Recognition of a RinA family transcriptional activator by a helical minibinder

A tryptophan is the most distinctive residue of this site on a RinA family phage transcriptional activator from Bacillota. It sits on a helix beside a phenylalanine, and farther along that helix come an arginine, a lysine and a nonpolar patch. A 93-residue minibinder meets this surface with its second and third helices.

Target sequence: MNYYKATEKFLYNYKFLKISIENMETELKELEPVGATAINYENEKTGITYKINKTVENEALHIISQKEILKNRIEKTKRLVNRIEKALETLNDSERKIIEKRYFETKQWFEIAYEAKYSEFWCREIKNRAINKLAVALFGVEAIEVEPVAK

Starting binder: MSEIEKELEKALEEAKKTAKDPDEFERMKDEALKKAIKKAEKMLREAAASGKASKEELLKMANEEDQILYSFADRANAYLMEQREKERRRRGQ

Predicted complex (target, then binder):
């Protein structure tokens, strides 16, 4: 497994994961049982009314199931985001700024070097050191390879 | 003081004494830093290969190496900027 590349993918996706959580939380708030609160006591005793009430009950159970699935997905995605954020805490200020500019803000190296007041060489080396530390934080000691595959 | 830190401090002092201009100092600084980075990476890989170090211990080792490297780079860059400012004023007179 190329842990360097895998770490880069986590960083590039980080913003999308956070947006996805917000969207799923909004969707969860918008889930409401259709017709679950409407009960017609005048017609409850007919066979047609009984079928309508069972249909409404089945839809409510389906919505509750959908809510539970969505809650689990939100929780899983939040755990991944938290894992990435805890990994980022291992970085110093210079590393964090370089990672943020490169992977979250998608800036080019000449822009990053200008803003950080470092050479492009040093910015790239800070990034390499940061990614390697993040890879260990995310994947464990296996991420320290004998031979680097790609940077 | 680690071996990497001692080598970097020696390289800094040599560059301050022998560099003829700020551009030569920068080249010497970058070369010393490249060598130190390679040695630091090798030490980390050897520690990981030993199987004795935990994830937390390897991250601590990497952070200690980075503290040494970044401290050197910042100090050398500050000296370089000072030397370029002195050269600019000398030429402006």

All structures and outcomes here are computed, so every statement about binding is a prediction drawn from a model of the interface. Each design mutates the running best and is compared with it, and only improvements are carried forward. Residues discussed below belong to the binder if numbered under 90, and otherwise to the target.

The first design is L58V+L59E, in the binder's third helix. L58 rests against target V141 and I144, and L59 against K133, V136 and A137. The modelled interface deteriorates sharply, and no reliable binding geometry emerges. Valine has less reach than leucine, and glutamate brings charge to a largely nonpolar patch. Either could be responsible.

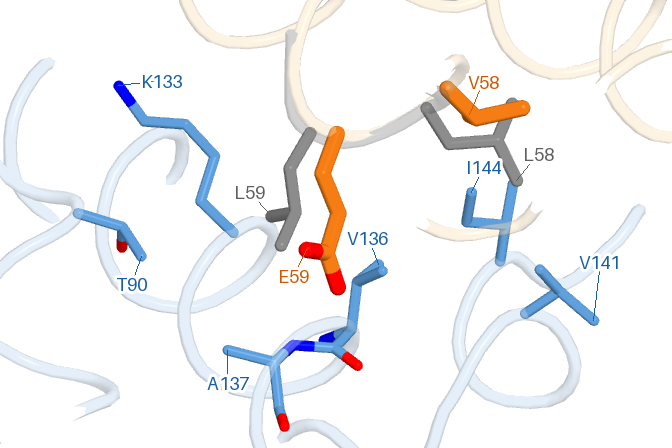
L58V+L59E laid onto the earlier design's pose near target K133, V136, A137, V141 and I144, with old side chains gray, new ones orange and target residues blue. The close-ups each come from a single predicted structure, whose polar contacts are dashed; the discussion ignores those that don't recur across predictions.

E65A, in the same helix, replaces a glutamate that forms a salt bridge with target R129. The calculation strongly disfavors it and cannot place the binder with confidence. Alanine has neither the length nor the charge to pair with arginine, so the bridge probably helps to anchor the starting design.

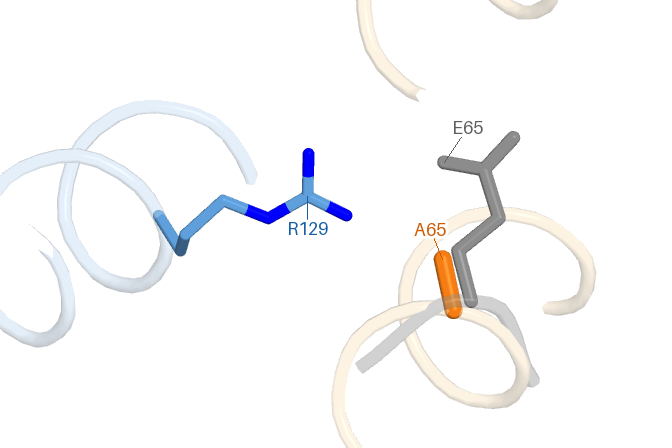
E65A laid onto the earlier design's pose beside target R129.

E41N alters a second-helix glutamate that only grazes target R129. This design is predicted to bind more weakly. N41 gains a hydrogen bond to R129, as does the backbone of binder A62, so the contacts do not account for the loss.

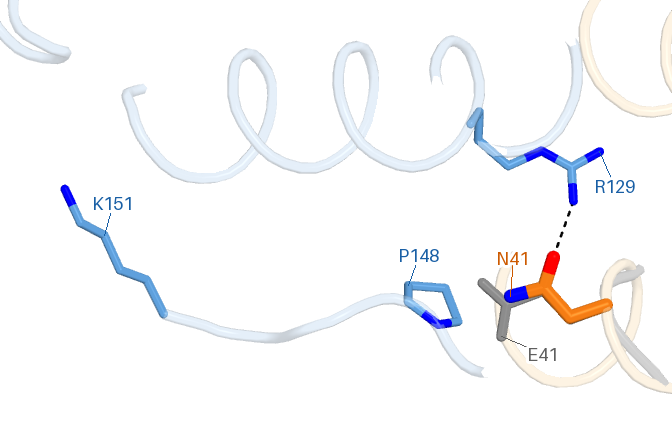
E41N with target R129, P148 and K151.

K34F+E41R changes that glutamate again, together with a second-helix lysine that lies against target F121. The pair is predicted to destabilize the complex greatly, leaving its arrangement uncertain. An arginine near R129 may be repelled, or the rigid phenylalanine may fit F121 less well than a flexible lysine.

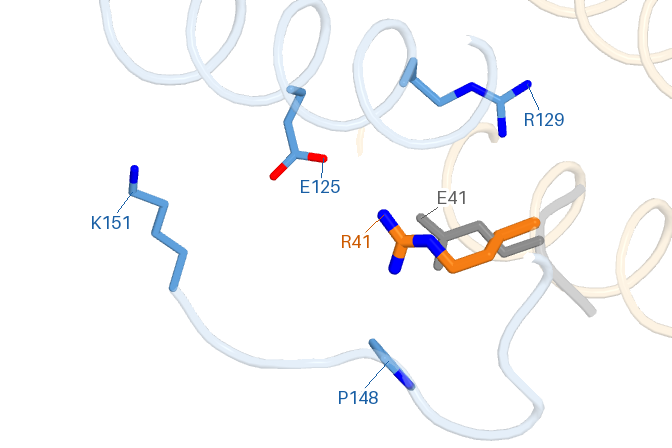
E41R with target E125, R129, P148 and K151.

I37Y replaces the second-helix isoleucine that leans on target E125. The modelled interface deteriorates badly, and there is no dependable pose to inspect. A plausible inference is that tyrosine is too large for the space between the binder and target helices.

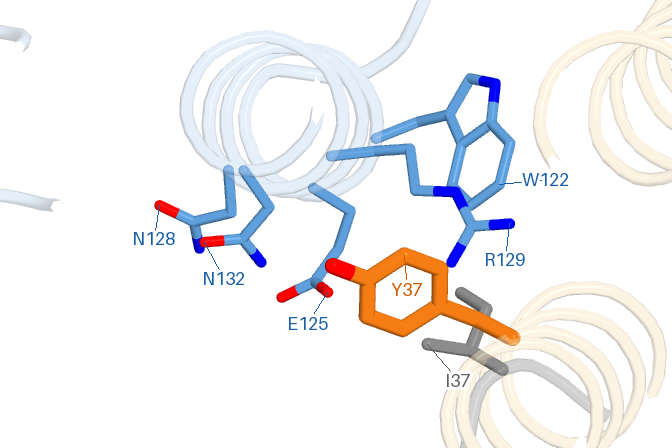
I37Y with target W122, E125, N128, R129 and N132.

One turn earlier, L33N exchanges a leucine touching target W122 for a polar residue of similar size. Predicted binding is essentially unchanged, and the starting design remains the running best. N33 still lies against the tryptophan, and the A62 backbone picks up a hydrogen bond to R129. This contact apparently does not require a hydrophobic side chain.

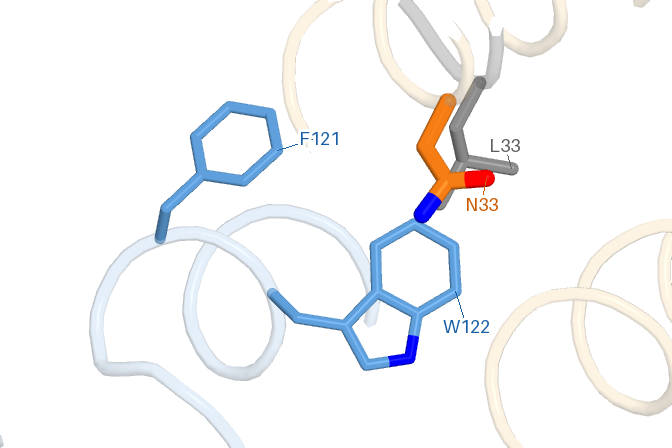
L33N with target F121 and W122.

D66R+Y70D changes neighboring turns of the third helix. D66 forms salt bridges with target R129 and K133, although it is close to the like-charged E95. Y70 contacts target N92, E95, W122 and I126 and hydrogen-bonds to E95. The design is heavily disfavored by the calculation, which finds no convincing complex. Arginine at 66 would turn attraction to R129 and K133 into repulsion, but this design cannot separate that effect from the loss of the tyrosine.

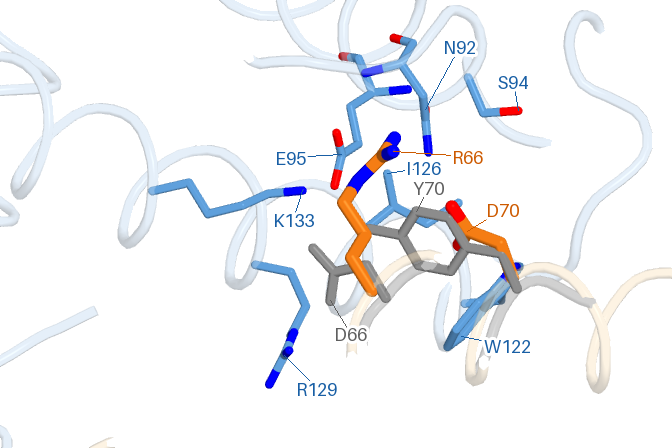
D66R+Y70D laid onto the earlier design's pose near target E95, W122, R129 and K133.

D30Y replaces a second-helix aspartate that sits against target F121. Much weaker binding is predicted, with no trustworthy placement of the binder. Aromatic rings often pair well, but there may be too little room here for another.

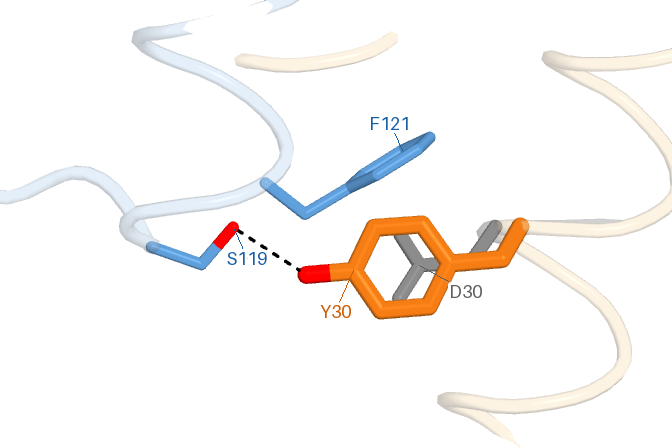
D30Y with target S119 and F121.

Y70D on its own replaces the tyrosine that spans target N92, E95, W122 and I126. The modelled interface improves, and this design becomes the running best. D70 hydrogen-bonds to N92 and forms a salt bridge with R129, although it lies near E95. Elsewhere, binder L33 gains contact with F121, while L44 loses I144 and K55 loses A137. The new polar pairings seem to outweigh the lost ring contacts. The result also points to D66R as the damaging part of the earlier pair.

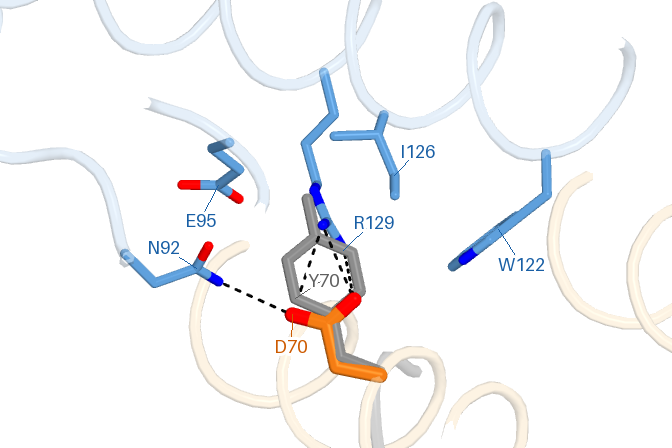
Y70D with target N92, E95, W122, I126 and R129.

I37V+E41Y shortens the isoleucine against target E125 and replaces a glutamate that now has no consistent partner. The calculation shows no clear preference, so neither mutation is kept. V37 maintains the E125 contact, Y41 reaches target P148, and D70 is no longer close to E95. Position 37 seems to accept a smaller branched residue, though opposing effects of the two mutations could cancel.

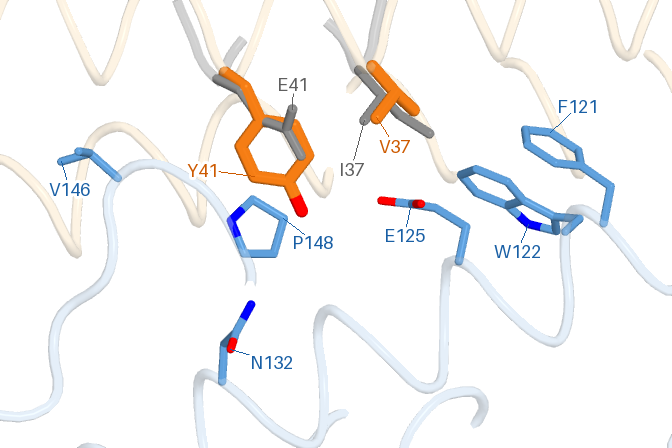
I37V+E41Y with target W122, E125, V146 and P148.

A73Y+M81W enlarges two third-helix residues, an alanine touching target W122 and a methionine touching target K117. The pair is predicted to stabilize the complex, and both mutations enter the running best. Y73 lies against Y118 and W122 and hydrogen-bonds to the backbone of S119, whereas W81 finds no lasting partner. Binder L44 regains I144, L59 and A62 gain contact with K133, and D70 is clear of E95. The hydrogen bonds from D30 to S119 and from D74 to Y118 are lost. The tyrosine's fit among aromatic residues is an attractive explanation, but the two mutations are not tested apart.

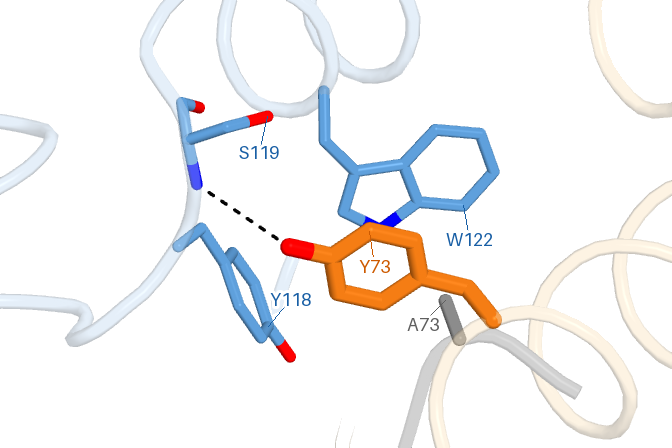
A73Y with target Y118, S119 and W122.

D70Q replaces the aspartate that hydrogen-bonds to target N92 and pairs with R129. The resulting design is predicted to bind more tightly and takes over as the running best. Q70 gives up those partners, hydrogen-bonds to Y118 and W122, and rests against the tryptophan. R129 gains a salt bridge from binder E65 and a hydrogen bond from the A62 backbone, while N63 bonds to the backbone of target T90 and R45 loses P148. Position 70 thus needs no charge. It seems to suit polar side chains smaller than tyrosine, with glutamine long enough to reach the aromatic residues.

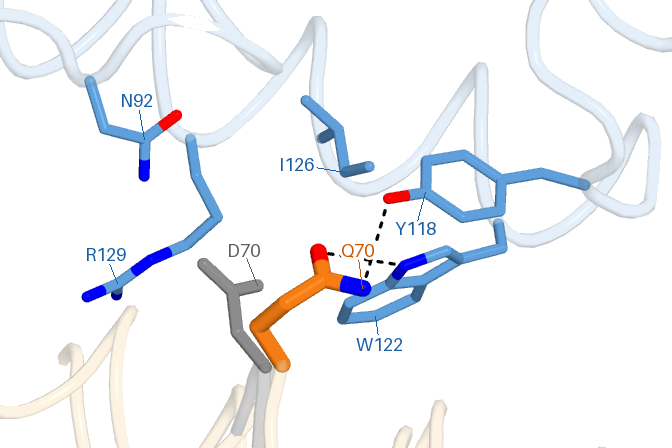
D70Q with target N92, Y118, W122, I126 and R129.

L33Y+E65S changes the leucine against target F121 and W122 and the glutamate paired with R129. The modelled interface deteriorates severely, and the binder's position becomes uncertain. Losing the salt bridge would be consistent with E65A, but crowding by the tyrosine may contribute too.

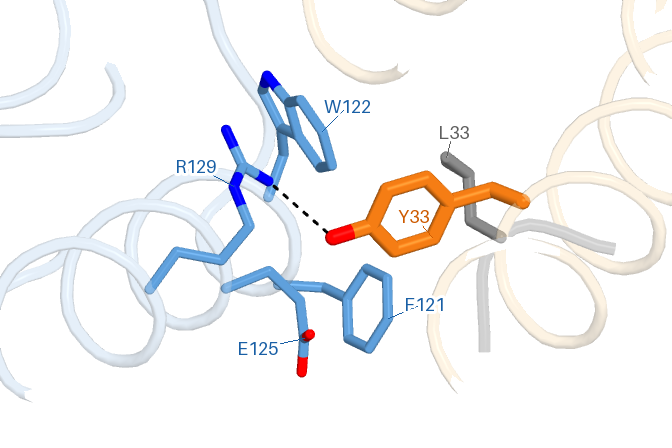
L33Y with target F121, W122, E125 and R129.

L59A+N63S shortens two third-helix side chains. L59 covers target K133, V136 and A137, and N63 hydrogen-bonds to K133 and the backbone of T90. The calculation disfavors the pair by a wide margin. Neither new residue stays in touch with the target. Binder A62 also loses its contacts with R129 and K133, and the E65 salt bridge disappears. The shorter side chains probably let this whole stretch loosen, though their separate shares are unknown.

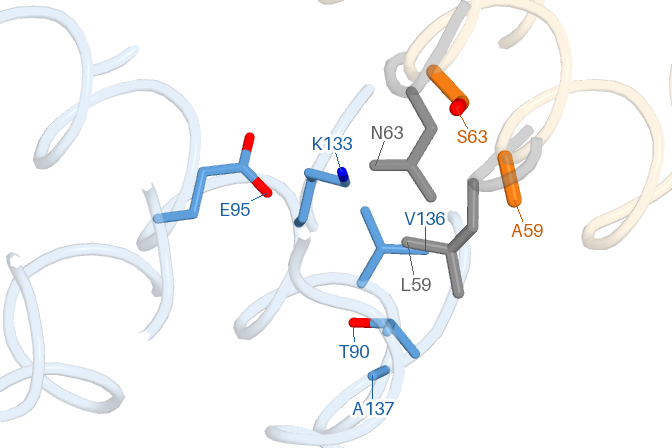
L59A+N63S with target T90, E95, K133, V136 and A137.

Y73S replaces the tyrosine that lies against target Y118 and W122 and bonds to the S119 backbone. Predicted binding weakens, and the tyrosine stays. S73 touches and hydrogen-bonds to W122 but reaches neither Y118 nor S119. Binder Q70 trades its bond to Y118 for one to N92, D74 bonds to Y118, L33 loses F121, and R45 loses I144. Since W81 is present in both designs, the comparison supports a contribution from the tyrosine itself, probably through its broad ring contact and backbone bond.

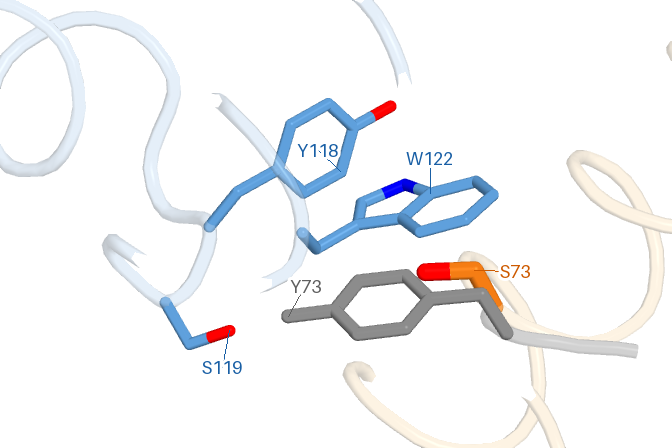
Y73S with target Y118, S119 and W122.

The best design overall carries Y70Q+A73Y+M81W. It is predicted to bind much more tightly than the starting binder, and its interface is modelled with confidence.

Final binder: MSEIEKELEKALEEAKKTAKDPDEFERMKDEALKKAIKKAEKMLREAAASGKASKEELLKMANEEDQILQSFYDRANAYLWEQREKERRRRGQ

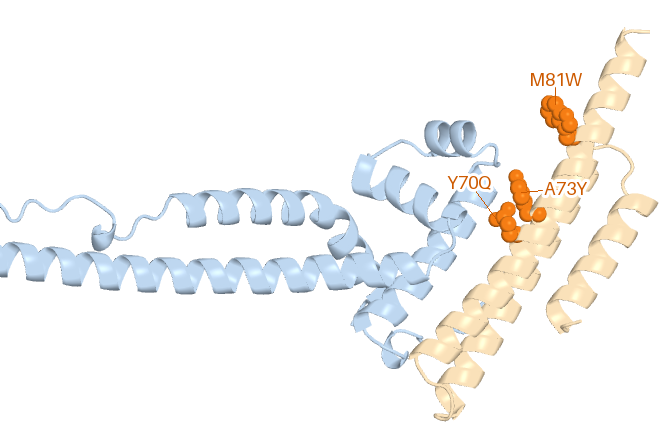
The whole final complex, with the target pale blue, the binder pale orange and the side chains that differ from the start as orange spheres.

The predictions favor a binder whose third helix matches each part of this site in turn. At target Y118, S119 and W122, they favor glutamine at 70 and tyrosine at 73, which combine close contact with hydrogen bonds. At target R129 and K133, they favor acidic residues at 65 and 66. Toward the nonpolar patch of V136, A137, V141 and I144, they favor keeping leucines at 58 and 59, with asparagine at 63 bonding to nearby K133 and T90, although that evidence comes from paired mutations. W81 has no demonstrated role.

Along the second helix, facing target F121, W122 and E125, the calculations prefer modest side chains. Asparagine at 33 is tolerated, as is valine at 37 alongside tyrosine at 41, but every design with an aromatic residue at 30, 33, 34 or 37 is strongly disfavored, and the ring is isolated as the cause only at 30 and 37. The other changes the predictions argue against are asparagine at 41, positive charge near R129, removal of the acid at 65, and shortening or charging the leucines over the nonpolar patch.